# A helical minibinder against a Burkholderiales helix-turn-helix protein

The binder covered a surface of this Burkholderiales helix-turn-helix protein formed by a helix near the C-terminus and, beside it, the end of an earlier helix running into an arginine-rich loop.

Target sequence: MKERPSPRKGSPSAESKRHFAGTDNPRHLRIINALQVRPRPREDVDRISGASNGPELIAELRRRGLDVPCSRTPCIDKDGFEVLRGIYHLTDSDKARLCAWLARRAKGGRP

Starting binder: SLEEELYEAITKASSKLYKIVIEENEDEIESGEITEEDIKKALKELIKNKFKALKKGEKIDSEDMKEALEYFEEMAKQ

This is the structural model for those sequences.
């Protein structure tokens, strides 16, 4: 949801759906920080969240305005078979939304 | 050192992100809802948070640092 004064005359644009609504949930923040560092396979997301519901935490972030796509990457499993492995990452738009969110949070405290 | 190289790579990748943030938030910048200085401050905080997460042992060992360095160097080229 965008909070722009002038463009919000009763009909926000489609881009306002891409606004990151923010979060205070420590598990959300831990996942975001980990993905800011590099893309992560699903097992890393579960481990970093500290719970068995990493995919639900990703879904919550998506509902709040991030995309966080899951790319399918070929890899060789321990038995030598090629399988597709899910890798989560932040898009450039995700990173921009997160940056803008941090900028909004700091705006009132900046002289 | 490897830490110094990592910090430089994170900084370069984050500077590239600055252009993207400006481009994707033009309306908010024109309206004054956020400023370029607000964005620069947020990027500095993001750089510090990325480096802090890497040093803190959030799966940081020498191999993790090398992977992170390669990742941020690749991002900086794009």
């Amino acid at each position: 949801m965008k909070e722009r004064p002038s463009p919000r005359k009763g009909s926000p644009s489609a881009e306002s759906k891409r606004h990151f609504a923010g979060t205070d949930n420590p598990r959300h923040l831990r996942i975001i920080n980990a993905l800011q560092v590099r893309p992560r396979p699903r097992e890393d997301v579960d481990r970093i969240s500290g719970a068995s519901n990493g995919p639900e935490l990703i879904a919550e972030l998506r509902r709040r305005g991030l995309d966080v796509p899951c790319s399918r990457t070929p890899c060789i499993d321990k038995d030598g078979f090629e399988v597709l492995r899910g890798i989560y990452h932040l898009t450039d738009s995700d990173k921009a939304r997160l940056c803008a969110w941090l900028a909004r949070r700091a705006k009132g405290g900046r002289p | 050192s490897l830490e110094e190289e990592l910090y430089e790579a994170i900084t370069k990748a984050s500077s590239k992100l600055y252009k993207i943030v400006i481009e994707e938030n033009e309306d908010e910048i024109e309206s004054g809802e956020i400023t370029e200085e607000d964005i620069k401050k947020a990027l500095k905080e993001l750089i510090k948070n990325k480096f802090k997460a890497l040093k803190k042992g959030e799966k940081i060992d020498s191999e993790d640092m090398k992977e992170a360095l390669e990742y941020f160097e690749e991002m900086a080229k794009q």

All structures here were computed, and all binding outcomes were predicted from them rather than measured.

Initially, binder helices 1 and 2 lay against the target's C-terminal helix, from D92 to K107, covering its A96, C99, L102 and A103. The far end of binder helix 2 joined helix 3 around target Q36, V37 and R38.

## Helix 2 and the loop leading into it

Trial 1 made A42N+K50R, and predicted binding fell sharply. Binder A42 had sat against target L102 and A103, and binder K50 against target Q36; the variant could not be placed reliably. Asparagine may have been too bulky and polar for that close nonpolar contact, but neither replacement was tested alone.

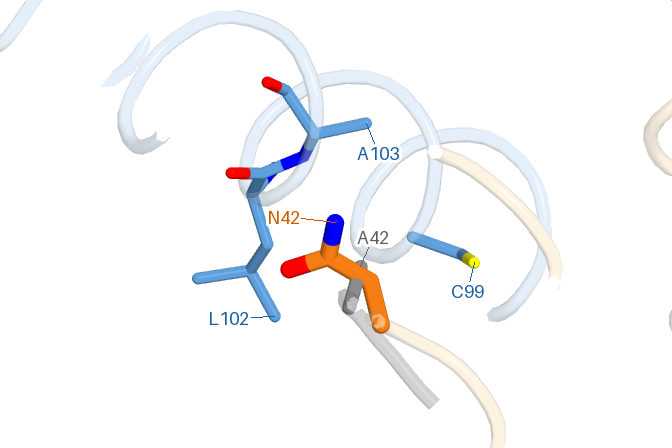
Binder A42N beside target C99, L102 and A103, with the old side chain gray, the new one orange and target residues blue. Only one of the repeated predictions is pictured each time, with dashes for its possible hydrogen bonds; the description keeps to bonds found in a majority of the models.

In trial 2, G32E+I34Q was strongly disfavored by the calculation. In the binder's loop, G32 had grazed target K107 and I34 had rested on target R104. No dependable complex emerged, and losing either glycine's backbone freedom or isoleucine's hydrophobic surface could have been responsible.

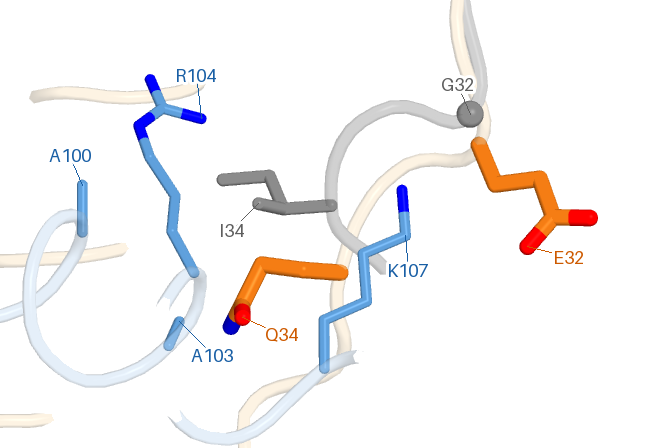
Binder G32E+I34Q laid onto the earlier pose, with target A100, A103, R104 and K107.

With I34M+D64E, trial 3 greatly reduced predicted binding. Binder I34 had lain on target R104, while D64 in binder helix 3 had formed a salt bridge with target R38. Both replacements kept the general chemistry but changed shape and reach, and the pose was too uncertain to show which mattered.

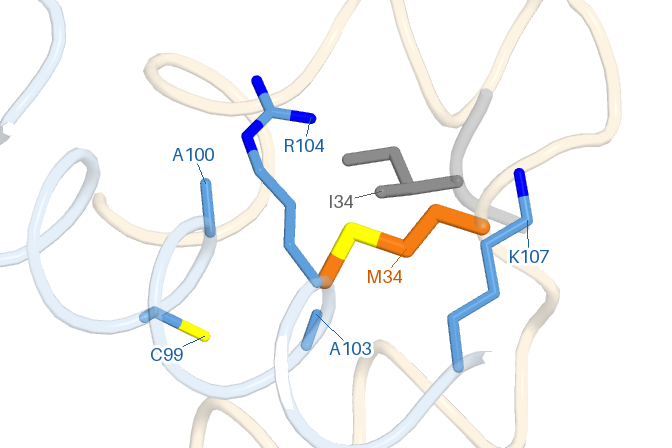
Binder I34M laid onto the earlier pose, near target A103, R104 and K107.

Trial 4 introduced I39S alone, and computed binding dropped steeply. Binder I39, in helix 2, had only brushed target C99 and A103, yet the serine variant had no well-defined position on the target. Perhaps the isoleucine supported the binder's own helix packing, which a small polar residue would do poorly. The starting sequence remained the best design so far.

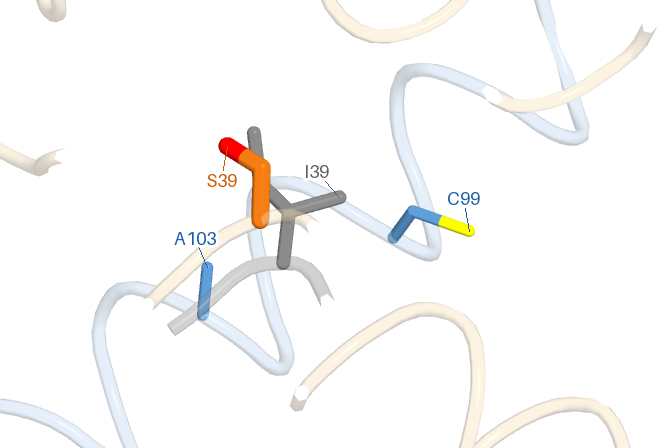
Binder I39S with target C99 and A103.

## Around target V37 and K107

F72H, in trial 5, improved predicted binding and was carried forward. The phenylalanine in binder helix 3 had leaned on target V37, whereas histidine hydrogen-bonded to that residue's backbone. Backbone groups at the end of a helix often lack partners, which may explain why a polar ring suited this spot.

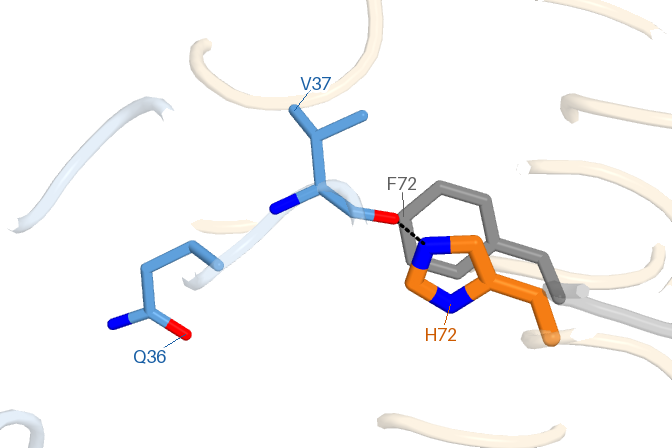
Binder F72H beside target Q36 and V37.

Trial 6 tested T35Q, which left predicted affinity about the same and was not kept. Either side chain in this binder loop only skimmed target K107. Binder D38 shifted from target K107 to A103, and binder H72 traded its hydrogen bond for packing against target V37, so these polar contacts varied between similarly favored models.

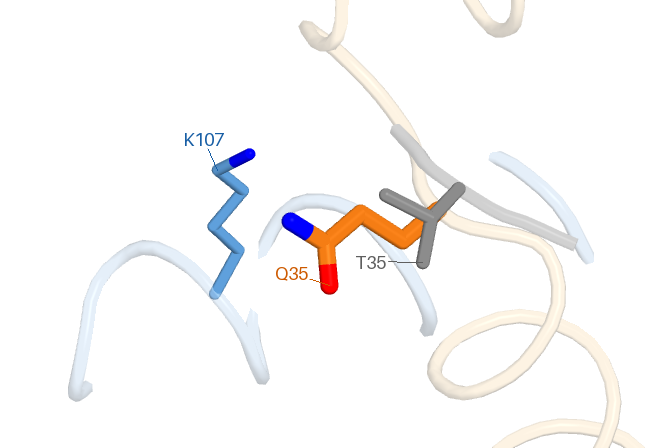
Binder T35Q near target K107.

Trial 7 combined I22L+K50I, and predicted affinity rose substantially, making this the best design so far. Binder K50 had touched target Q36; isoleucine reached both Q36 and V37, plausibly giving the valine a better hydrophobic partner. Binder position 22 had no persistent target contact before or after.

Elsewhere, binder N25 gained a hydrogen bond and E28 a salt bridge to target R104, and binder A53 met target N33. I22L may have adjusted helix 1, so the credit belongs to the pair.

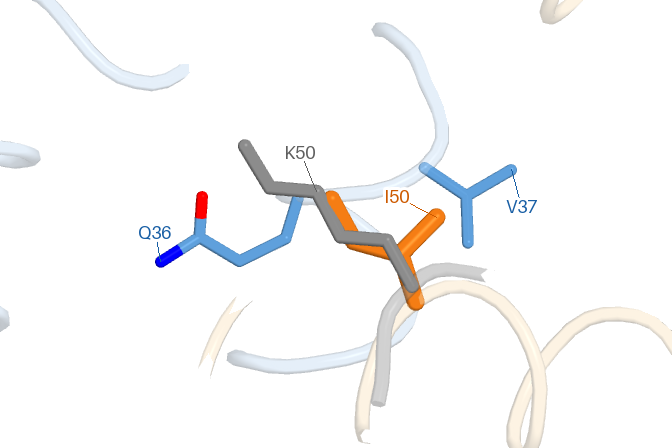
Binder K50I with target Q36 and V37.

## Helix 1 and the target's arginine-rich loop

In trial 8, N25F+L54A made little difference to computed binding and was set aside. Binder F25 gave up the hydrogen bond to target R104 and lay against target H19, A96, R97 and A100, while the shortened binder residue 54 scarcely reached target V37. Binder E28 also lost its salt bridge to target R104, and binder A42 and L46 came off target C99. Gains and losses may have cancelled.

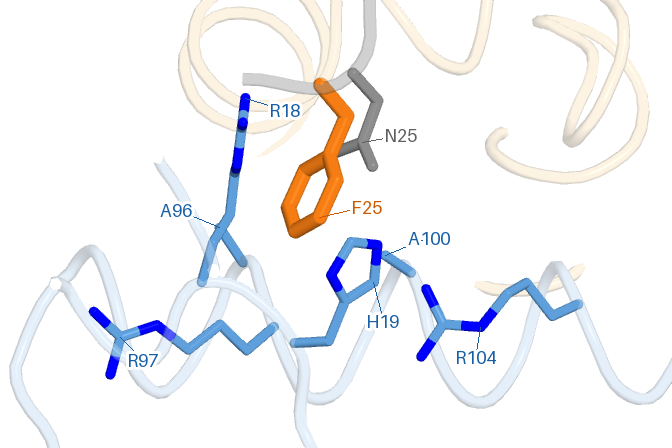
Binder N25F among target H19, A96, R97, A100 and R104.

E26K+E45A reduced predicted binding in trial 9. Neither binder position held a lasting target contact in either form, although binder N25 lost its hydrogen bond to target R104. The contacts explain little here; removing acids and adding a lysine may have weakened attraction to this basic target.

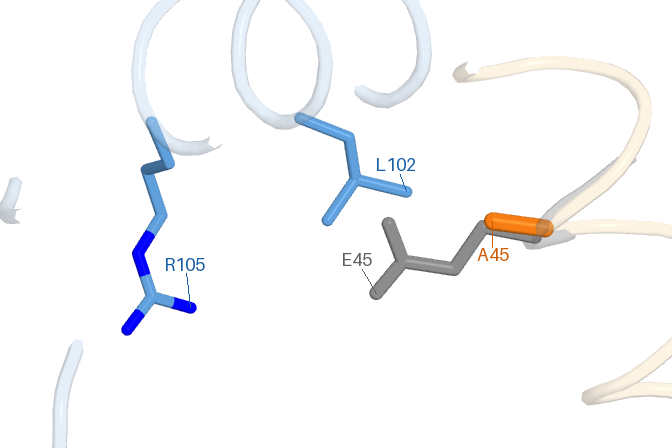
Binder E45A near target L102 and R105.

Trial 10 reversed a charge with K59E, and computed binding went down. The lysine, at the end of binder helix 2, had no regular target partner, while glutamate formed salt bridges with target R38 and R40. Across the interface, binder N25 and E28 lost their bonds to target R104. The new attraction may have drawn the binder into a poorer position.

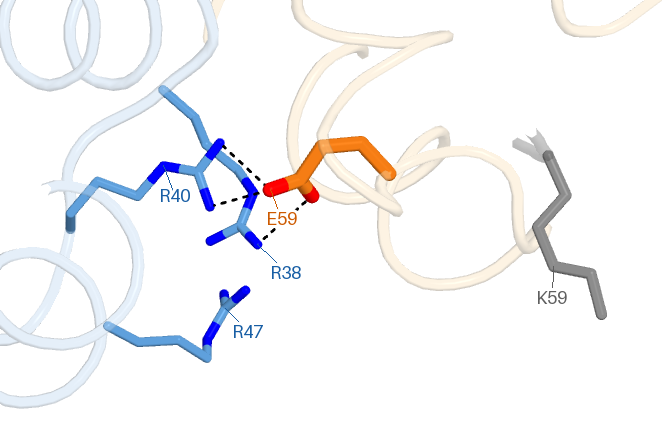
Binder K59E with target R38, R40 and R47, the old binder laid onto the new pose.

D64E on its own, in trial 11, left predicted binding essentially unchanged and was not adopted. The longer binder acid bridged to target R40 as well as R38, while binder N25 and E28 again let go of target R104. That loss was therefore not always accompanied by a penalty. The result also pointed toward I34M as the problem in trial 3, although the background had since changed.

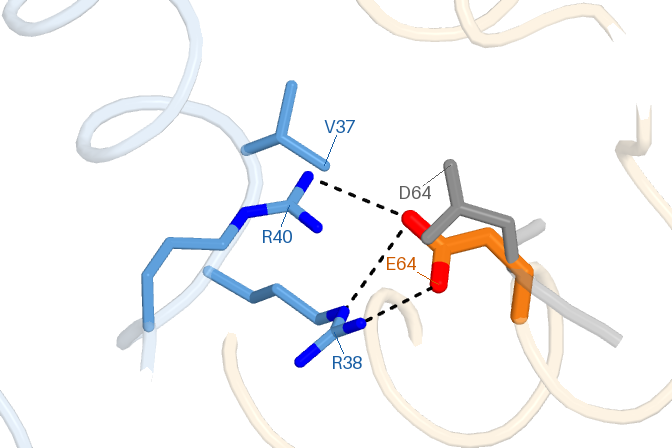
Binder D64E beside target V37, R38 and R40.

Trial 12 put I20W into helix 1, and predicted affinity fell. Binder I20 had fitted against target D92 and A96, but tryptophan touched only D92, and the bonds from binder N25 and E28 to target R104 disappeared. The large ring probably could not settle as closely against the target helix.

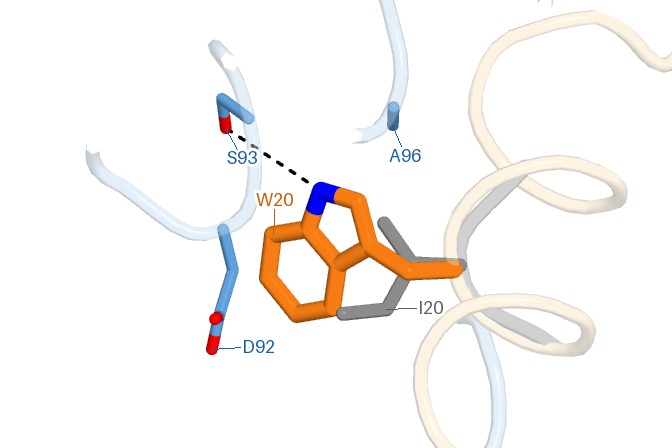
Binder I20W with target D92, S93 and A96, the old binder laid onto the new pose.

Trial 13 paired L54A+D64E, which the calculation favored, and both were carried forward. Binder A54 still contacted target V37, binder E64 paired with target R38 and R40, and binder D61 gained a salt bridge to R38. Some contacts with target A96, C99 and R104 were lost.

D64E alone had been neutral, as had L54A alongside N25F. A smaller residue 54 may have let the acidic stretch approach the arginines more comfortably, but L54A was never tried by itself.

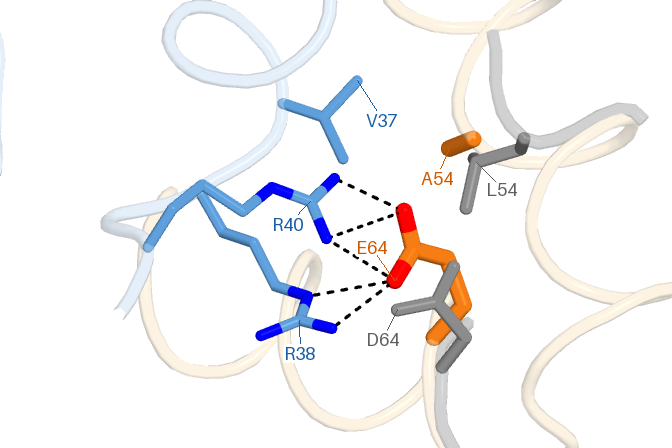
Binder L54A+D64E with target V37, R38 and R40.

## Along and beside the target's C-terminal helix

With S14A+S15A in trial 14, computed binding stayed level, and the serines were retained. These positions in binder helix 1 made no sustained target contact as serine or alanine. Binder E33 gained a backbone hydrogen bond to target K107, but neither that nor alanine's preference for helices brought an evident benefit.

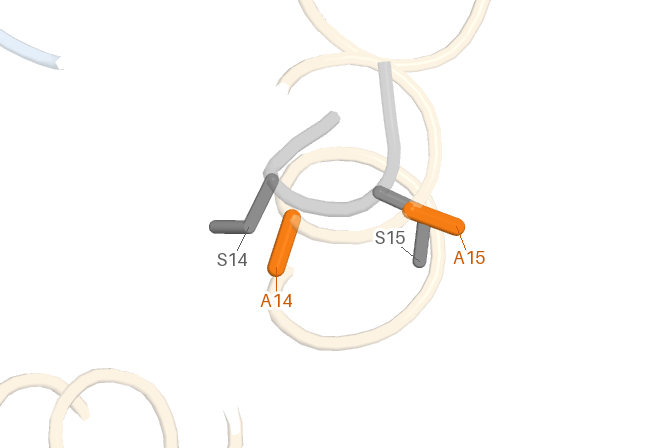
Binder S14A+S15A, with no target residue near enough to draw.

Trial 15, E26V, had no appreciable effect on predicted affinity and was not kept. In the best design so far, binder E26 formed a salt bridge with target K17, whereas valine found no partner. That peripheral ion pair apparently contributed little, as is common when water competes for the charges.

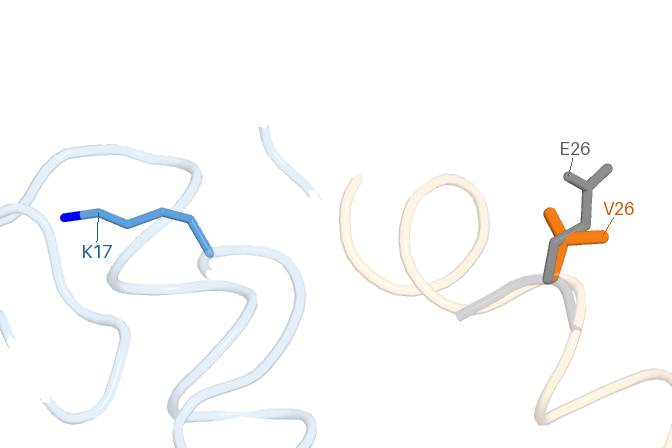
Binder E26V near target K17.

In trial 16, L17Q+I39R sent computed binding far down. Binder L17 had nestled against target D92 and K95, and binder I39 had lightly touched target C99 and A103; the variant gave no trustworthy pose. Both replacements made hydrophobic positions polar. This agreed with I39S in suggesting a structural role for I39, though L17Q may have contributed.

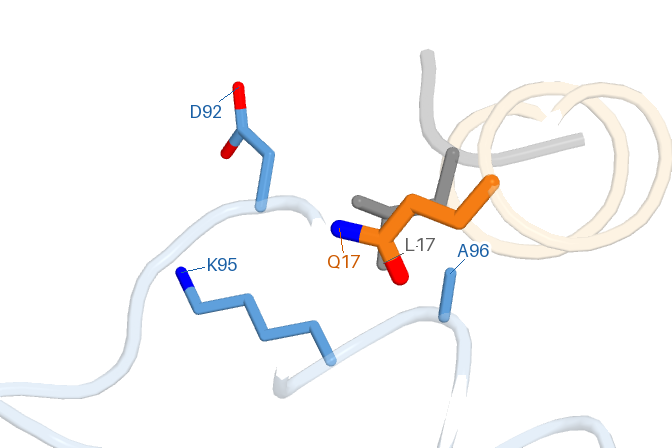
Binder L17Q with target D92, K95 and A96.

A42S+E67A left predicted binding much as it was in trial 17, and neither was retained. Binder S42 kept alanine's contacts with target L102 and A103 and added a hydrogen bond to the backbone of target C99. Binder A67 still touched target R38, without glutamate's salt bridge. Either both changes were mild or they offset each other.

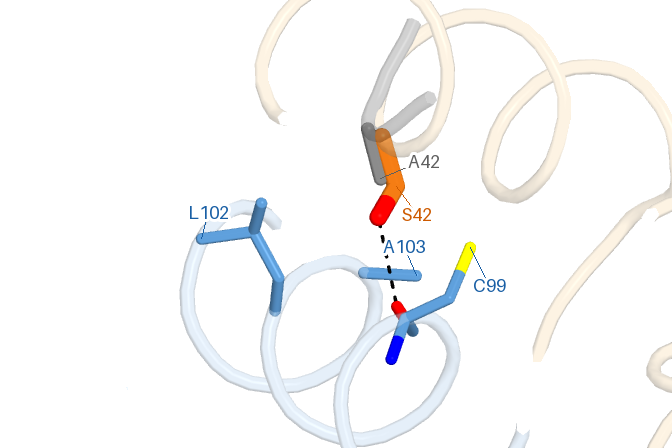
Binder A42S beside target C99, L102 and A103.

## The interface as a whole

The best design overall came from trial 13 and carried I22L+K50I+L54A+D64E+F72H. Its predicted binding was greatly improved over the start, and its interface was modelled with confidence.

Final binder: SLEEELYEAITKASSKLYKIVLEENEDEIESGEITEEDIKKALKELIKNIFKAAKKGEKIDSEEMKEALEYHEEMAKQ

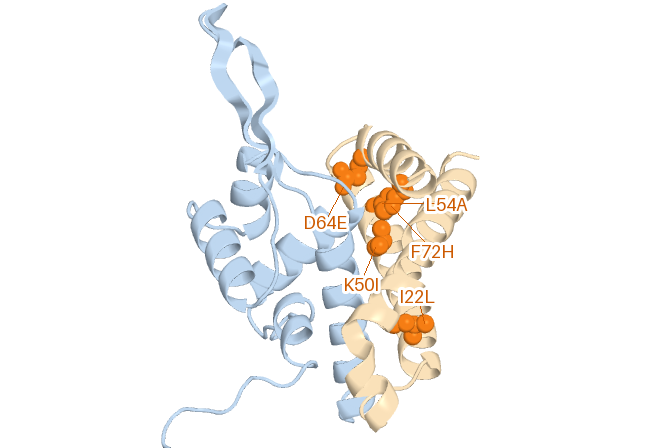
The final complex, with the target pale blue, the binder pale orange and side chains that differ from the start as orange spheres.

Along the target's C-terminal helix, the predictions favored closely fitting aliphatic side chains: binder L17, I20, V21, A42 and L43 covered the stretch from target D92 to A103. Binder I34, against target R104, and I39 also appeared worth preserving. Binder position 42 seemed to need a small residue, although serine and asparagine were each tested only with another replacement.

Around target V37, the favored arrangement combined nonpolar cover from binder I50, A54 and Y71 with binder H72, which hydrogen-bonded to the backbone of target Q36 and V37. Target R38 was met by binder D61, E64 and E67, with E64 also reaching target R40.

The calculations argued against tryptophan at binder position 20, polar residues at 39 and, less certainly, polar residues at 17 and 34 or a more positive binder surface. Acid placement mattered too, since glutamate at binder position 59 made new salt bridges yet lowered predicted affinity. Overall, the predictions favored a snug nonpolar center with acids placed where they could reach the target's arginines without disturbing that fit.